Researcher: The target is a Knr4/Smi1-like domain-containing protein from Pseudomonadota, possibly just one domain of it: MHTIKHILEKFSNDPRIDVFPSDSPLPILPNCLSYPPDLAEFYKLCGGAQLFSPKNESISFTILPPQQIKQSNTEIVCTPCDDDISSSWYLICKTYNNDYISIDLSIERSGRCYDSNFEIHGVAGSCPIIALSFKELLMSIYTSDGDDIFWRNRNYGDAYD

The starting design is a 63-residue minibinder: MRALLRRAKDAESPEEREALKAEIIRIMPEYGFSYDPATGEAAMIRPDPSGINMKAKMQMVLQ

Modelled complex:
């Protein structure tokens, strides 16, 4: 049970984490999509964060600055895939190996996060839900301490179920 | 197939990339996709919404 402000206090007090300044607005979304409130609050208070260092063999994560938040499909597969449920997925986090985590901005699945690794991104039956909210994503990364891929043993089901 | 698509995307040498593309094209029918060498287009043999993203990956890698 953590507020965004509490999470950002933890981040700011942790020397392994670099919290970026808030200096750009979130991008404007299509009418059918919306930012979950926890995500919106986070980006009012900062511009993303680097959690853990890639130089220390840590499993590190970049919570993306607003300038890099865009529809996942346009970055990952170079087309919007308008008729697929992944069309509502937006980039939210870049992993240590230059793959992505997506967040769902649809009303129906608001705030679900998915492993958007290139091999499994958008592949029905092989694309896991890895967090149920942006807040859960942040805390899951934080508590991983850069030691593990936190969703390996998580069972929230497949993005397409 | 997924690993082949990743390898072709990440290939640094043109020779490796072309070999991987040829292997992808060869096995595409086993995964329900066809490749038209005249147009360079990937297509689903039987339309299926769950294949849209895989088709997009094939199209990106094979161009």
């Amino acid at each position: 049970m953590h507020t965004i402000k509490h999470i950002l206090e933890k981040f700011s007090n942790d020397p392994r984490i670099d919290v970026f300044p808030s200096d750009s607005p979130l991008p404007i979304l299509p009418n059918c999509l919306s930012y979950p409130p926890d995500l919106a609050e986070f980006y009012k208070l900062c511009g993303g964060a680097q959690l853990f260092s890639p130089k220390n063999e840590s499993i590190s994560f970049t919570i993306l600055p607003p300038q890099q938040i865009k529809q996942s499909n346009t970055e990952i597969v170079c087309t919007p895939c308008d008729d697929d449920i992944s069309s509502s997925w937006y980039l939210i986090c870049k992993t240590y190996n230059n793959d992505y985590i997506s967040i769902d901005l649809s009303i129906e699945r608001s705030g679900r996060c998915y492993d958007s690794n290139f091999e499994i991104h958008g592949v029905a039956g092989s694309c896991p839900i890895i967090a149920l909210s942006f807040k859960e994503l942040l805390m899951s990364i934080y508590t991983s301490d850069g030691d593990d891929i936190f969703w390996r043993n998580r069972n929230y089901g497949d993005a397409y179920d | 197939m997924r690993a082949l698509l990743r390898r072709a995307k990440d290939a640094e040498s043109p020779e490796e990339r072309e070999a991987l593309k040829a292997e992808i094209i060869r096995i595409m029918p086993e995964y329900g996709f066809s490749y038209d060498p005249a147009t360079g287009e990937a297509a689903m043999i039987r339309p299926d919404p769950s294949g849209i993203n895989m088709k997009a990956k094939m199209q990106m890698v094979l161009q």

Where does it sit?

Modeller: Binder helix 1 lies against the target's D99 and the loop running from F118 to S126. Binder helix 3 meets that same loop and the target stretch from N73 to S86. The structures and all effects on binding come from prediction, so they are presumably sensible estimates, but none is a measurement. Each variant is compared with the parent, the best design up to that point.

Researcher: What does R2→M do, in the binder's helix 1?

Modeller: It is predicted to diminish binding. Arginine lies against the target's E119 and V123 and hydrogen-bonds to S126, whereas methionine keeps only the E119 contact. Elsewhere, binder R6 gains a salt bridge to target E119, and binder N53 loses its hydrogen bond to target S86. Methionine has no polar tip to offer the serine, which probably contributes to the decline.

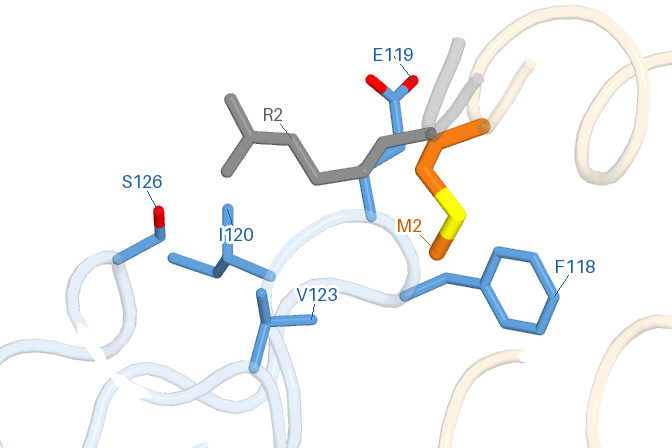
R2→M near target F118, E119, V123 and S126, with the old side chain in gray, the new one in orange and target residues in blue. The close-ups each come from a single predicted structure, whose polar contacts are dashed; only those that persist from model to model count as bonds in the text.

Researcher: And K57→W, in helix 3?

Modeller: That is predicted to diminish binding sharply. The parent's lysine runs along the target's V77 and F118 and donates hydrogen bonds to the backbone of F118 and H121. With tryptophan, the binder has no reliable placement on the target. A broad, rigid ring presumably cannot follow the path of that slender chain.

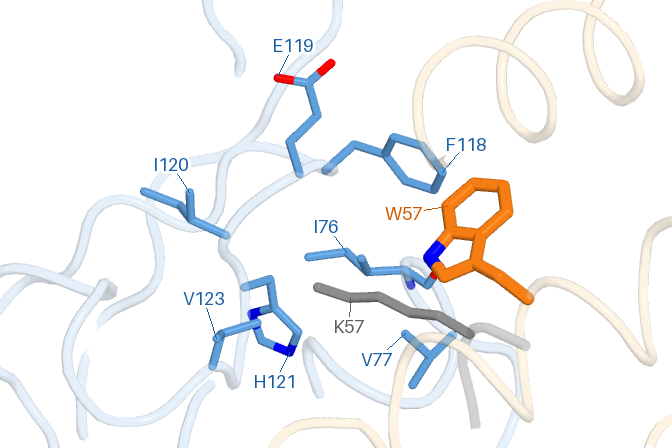
K57→W among target V77, F118, E119 and H121.

Researcher: What about its neighbour, with A56→M?

Modeller: This mutation is predicted to diminish binding. Alanine touches the target's V77, and methionine reaches T79 as well. Binder P49 also comes against target D83, while binder R6 loses its packing on target E119. The larger side chain may shift how the binder sits, though the contacts do not establish a cause.

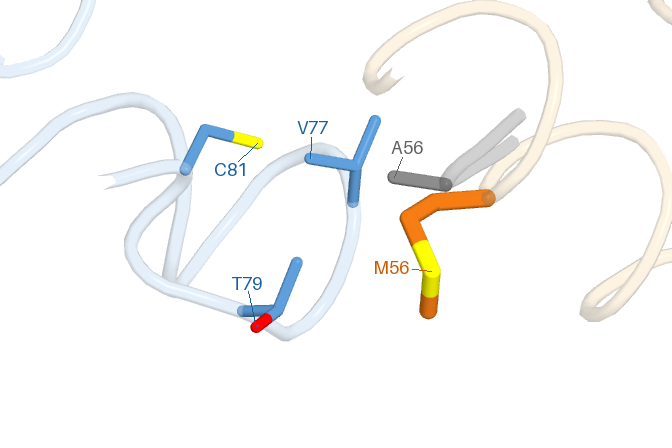
A56→M beside target V77, T79 and C81.

Researcher: How does P49→H compare, earlier in helix 3?

Modeller: Predicted binding is essentially unchanged, so the parent stays. Proline only grazes the target's D84, and histidine only grazes D83 and D84. The position seems too peripheral for this swap to matter.

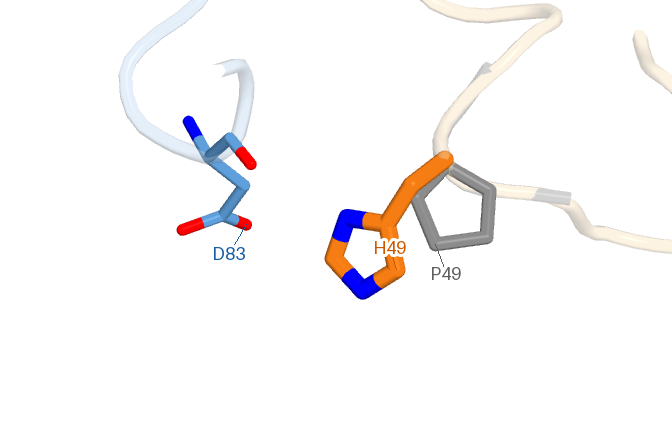
P49→H next to target D83.

Researcher: Back in helix 1, what happens with R6→M?

Modeller: It is predicted to diminish binding greatly. Arginine forms a salt bridge with the target's D99 and rests against F118 and E119. Methionine retains only the contact with F118. With two acidic target residues nearby, the positive charge looks important, and a neutral chain cannot supply it.

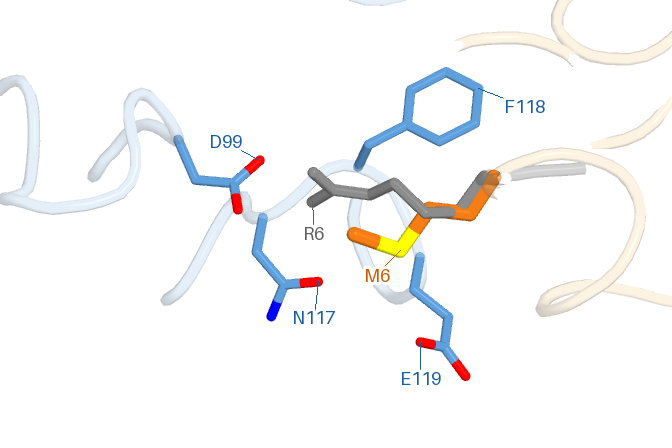
R6→M with target D99, N117, F118 and E119.

Researcher: What comes of I52→V, in helix 3?

Modeller: Binding is predicted to stay about level, and the parent keeps isoleucine. Both side chains sit against the target's C81. Valine is also branched and nonpolar, and being one carbon smaller apparently costs little here.

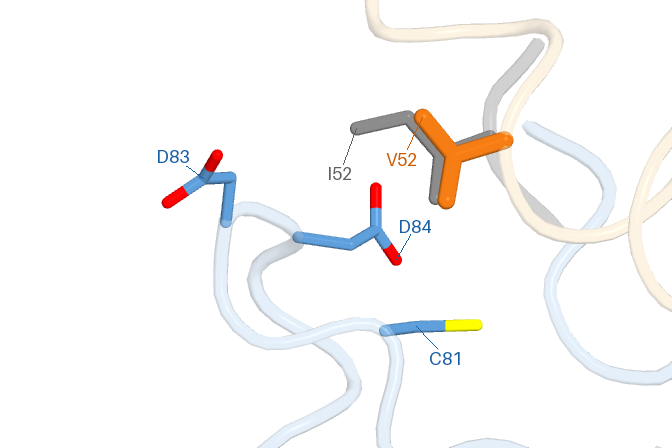
I52→V beside target C81, D83 and D84.

Researcher: And K57→N?

Modeller: Asparagine is predicted to diminish binding severely, and no dependable arrangement of the complex emerges. It can donate hydrogen bonds, but it is short and uncharged. It probably cannot span the target's V77 and F118 to reach the backbone oxygens that lysine engages.

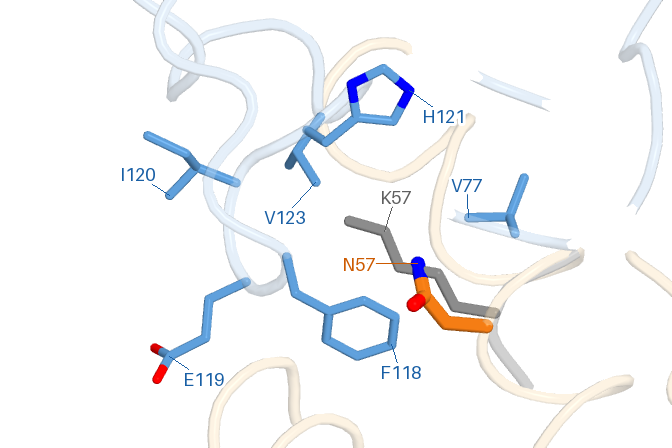
K57→N superimposed on the parent's pose, with target V77, F118 and H121.

Researcher: How does R2→W fare?

Modeller: This variant is predicted to diminish binding by a wide margin. The binder's position becomes uncertain, so there are no new contacts to trust. Like methionine, tryptophan lacks the charged, flexible tip that arginine brings to the target's E119 and S126, and its bulk may be a further obstacle.

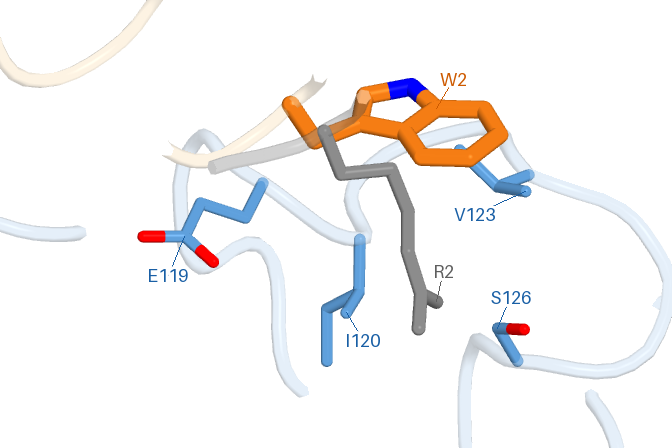
R2→W near target E119, V123 and S126.

Researcher: What is the effect of K57→D?

Modeller: It is predicted to diminish binding drastically, again without a credible docked structure. Lysine gives hydrogen bonds to the target backbone at F118 and H121. Aspartate is short, cannot donate them, and would bring negative charge toward oxygens that favor a positive partner.

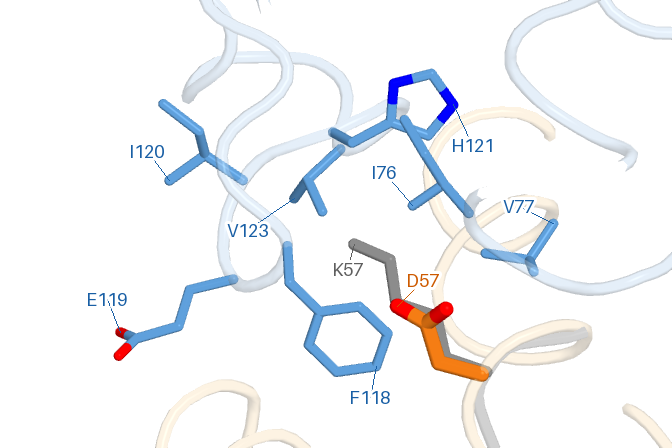
K57→D overlaid on the parent's pose, with target V77, F118, E119 and H121.

Researcher: What about I52→R?

Modeller: Arginine there is predicted to diminish binding steeply. It trades isoleucine's contact with the target's C81 for packing and a salt bridge with D83, while binder N53 loses its hydrogen bond to target S86. Since valine preserves both the C81 contact and predicted binding, compact nonpolar packing seems to be worth more here than the new charge pair.

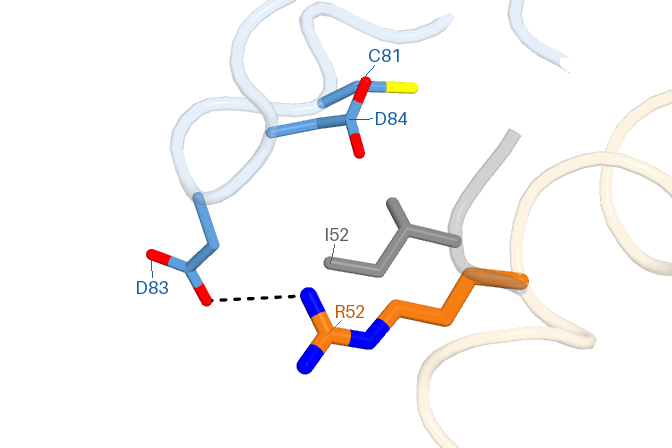
I52→R with target C81, D83 and D84.

Researcher: And K57→P?

Modeller: Proline is predicted to diminish binding heavily, leaving the binder with no well-defined position. It has neither lysine's reach across the target's V77 and F118 nor its amino group, and it may also disturb helix 3. Four very different replacements fare similarly, which suggests that the loss of lysine itself is the common cause.

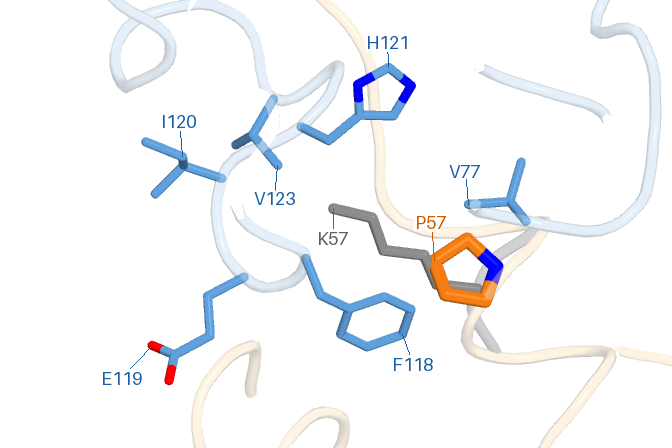
K57→P placed on the parent's pose, with target V77, F118 and H121.

Researcher: What does K9→R do, in helix 1?

Modeller: It is predicted to boost binding, and this variant becomes the parent. Both side chains rest on the target's F118, and binder R6 now gains a salt bridge to target E119. Arginine's flat guanidinium group may suit the aromatic ring better while preserving the positive charge. The new bridge may help too, though it also appears with R2→M, so it is no guarantee.

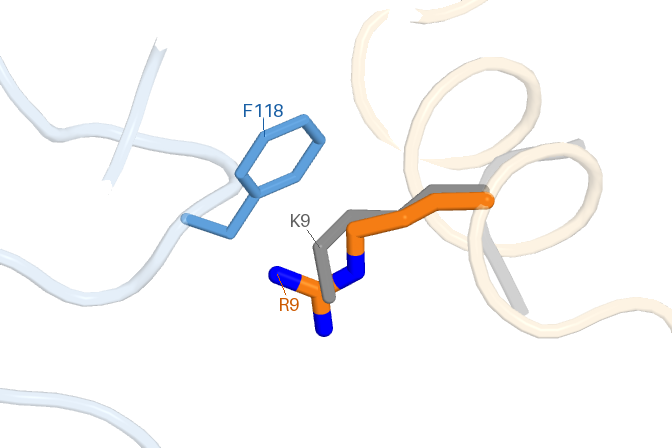
K9→R beside target F118.

Researcher: What follows from L5→D, in the same helix?

Modeller: That mutation is predicted to diminish binding substantially. Leucine only brushes the target's F118, yet with aspartate the complex has no trustworthy arrangement. So light a contact does not explain the loss. A negative charge may be unwelcome near the target's F118 and E119, or leucine may support the binder's own fold.

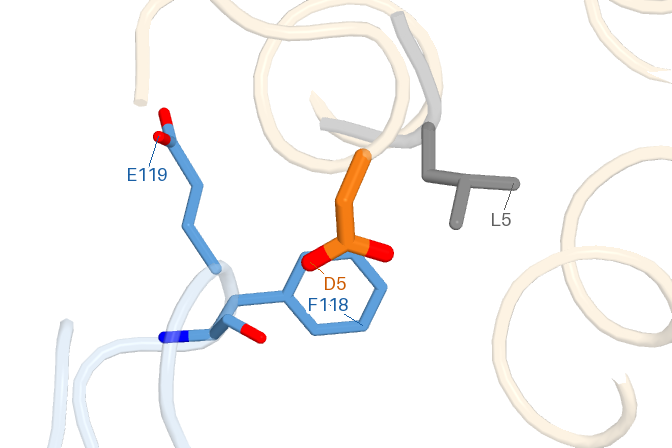
L5→D superimposed on the parent's pose, with target F118 and E119.

Researcher: How about N53→I, in helix 3?

Modeller: Isoleucine is predicted to boost binding strongly, so it joins R9 in the new parent. In the outgoing parent, asparagine hydrogen-bonds to the target's N73 and lies against H121 and G122. Isoleucine gives up that bond, keeps both packing contacts and adds C81 and D84. It probably fills the space between the two target loops better, without the cost of stripping water from a polar amide.

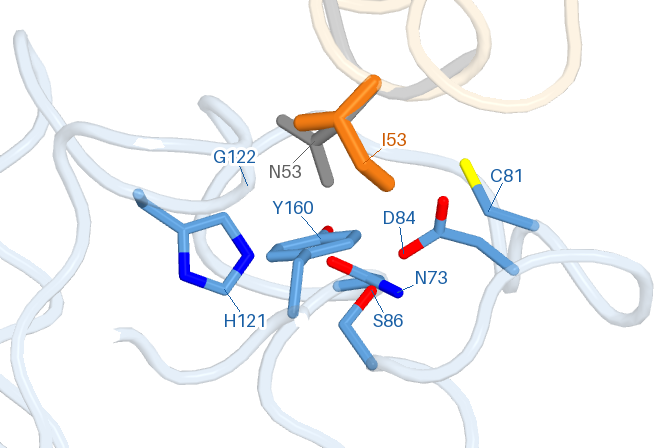
N53→I among target N73, C81, D84, S86, H121 and G122.

Researcher: And S50→A, nearby?

Modeller: It makes no appreciable difference to predicted binding and is not carried forward. Serine just skims the target's G122 and A124, and alanine has no consistent contact with the target. The hydroxyl appears to contribute little.

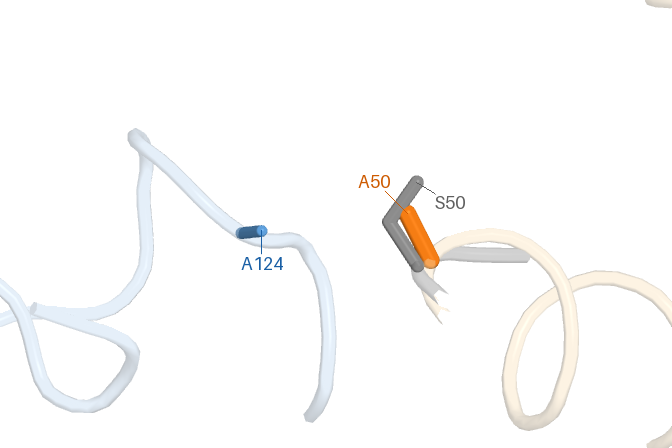
S50→A near target A124.

Researcher: What happens with I53→H?

Modeller: Relative to isoleucine, histidine is predicted to diminish binding. It hydrogen-bonds to the target's N73 and S86 and still touches C81, D84 and G122. However, the contact with target H121 goes, as does binder I52's packing on target D83. Asparagine and histidine both make hydrogen bonds here and both trail isoleucine, so a nonpolar fit seems to count for more.

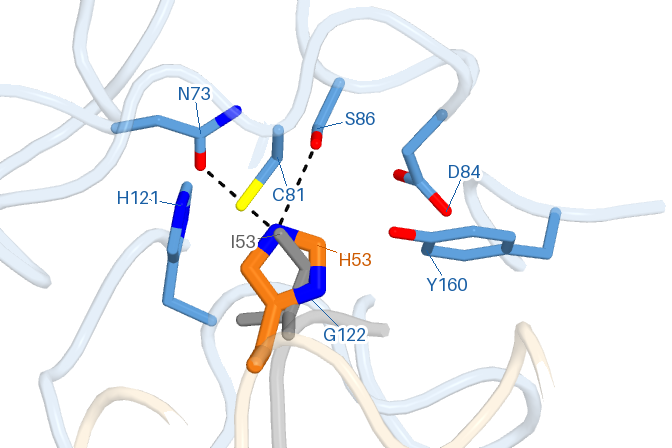
I53→H with target N73, C81, D84, S86, H121 and G122.

Researcher: What does L5→F give?

Modeller: It is predicted to diminish binding. Phenylalanine settles against the target's F118, which leucine hardly reaches. Binder R6 gains a salt bridge to target D99 and a hydrogen bond to N117, and binder S50 bonds to the backbone of target A124. These gains leave the decline unexplained, though the larger ring might strain the binder's own packing.

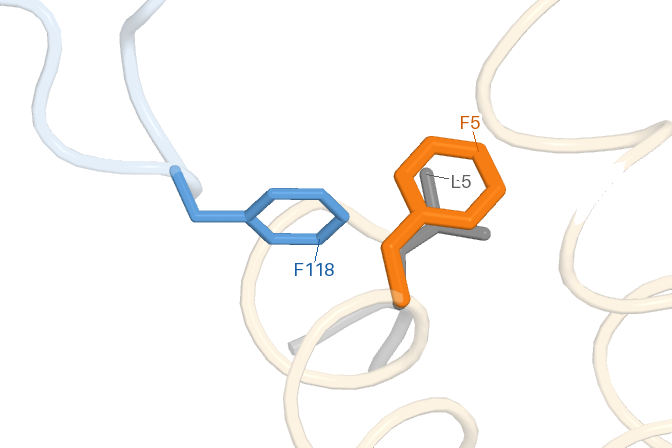
L5→F beside target F118.

Researcher: And R9→F?

Modeller: This one is predicted to diminish binding, so arginine stays. Phenylalanine still lies against the target's F118. Binder R6 switches its salt bridge from target E119 to D99, and binder K57 adds a hydrogen bond to the backbone of target E119. Lysine, arginine and phenylalanine all touch F118, so arginine's advantage may lie in combining a flat group with a positive charge.

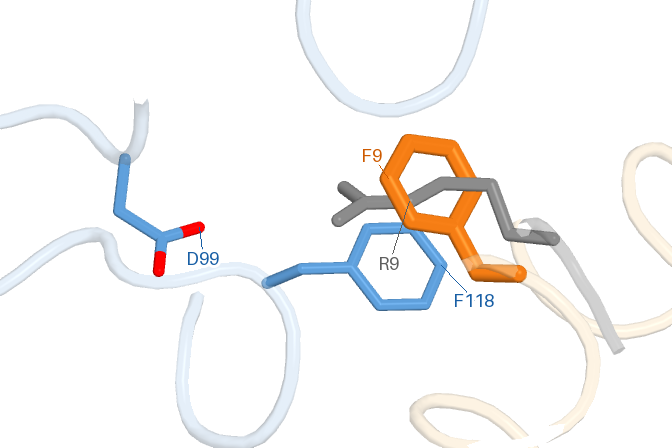
R9→F with target D99 and F118.

Researcher: Which design comes out best overall?

Modeller: The one carrying K9→R/N53→I. Together these mutations are predicted to boost binding greatly over the starting design, and the modelled interface is a confident one. Its sequence is: MRALLRRARDAESPEEREALKAEIIRIMPEYGFSYDPATGEAAMIRPDPSGIIMKAKMQMVLQ

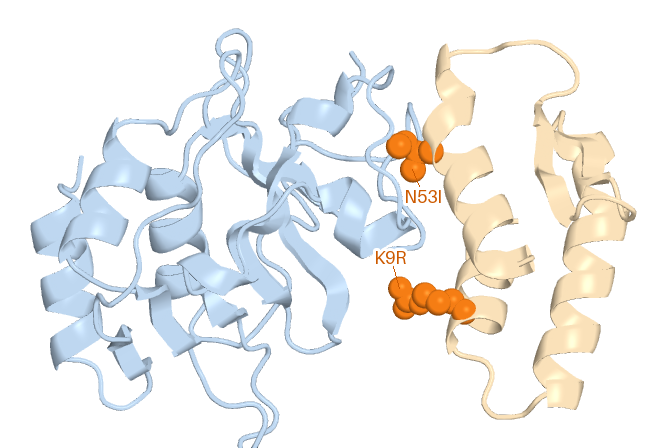
The whole final complex, with the target in pale blue, the binder in pale orange and the side chains changed by K9→R/N53→I as orange spheres.

Researcher: So what does this target want from a binder?

Modeller: On helix 1, the predictions favor three arginines. Binder R2 reaches the target's E119, V123 and S126, R6 pairs with target E119 or D99, and R9 rests on target F118. On helix 3, they strongly favor lysine at 57, which crosses the target's V77 and F118 to bond with the backbone of F118 and H121.

Around the target's C81, they favor branched nonpolar side chains: isoleucine or valine at binder position 52, and isoleucine at 53, which also touches target D84, H121 and G122. Alanine is preferred to methionine at 56, against target V77. Binder M60 lies on the target's V77, C78 and F118, but no variant tests it. Positions 49 and 50 tolerate the swaps tried.

The predictions argue against replacing the basic residues with nonpolar ones, substituting K57, putting arginine at 52 or polar side chains at 53, and exchanging L5 for aspartate or phenylalanine. Several variants gain a salt bridge, hydrogen bond or packing contact yet lose predicted binding, so each side chain is best judged by how its shape and charge suit its patch of the target.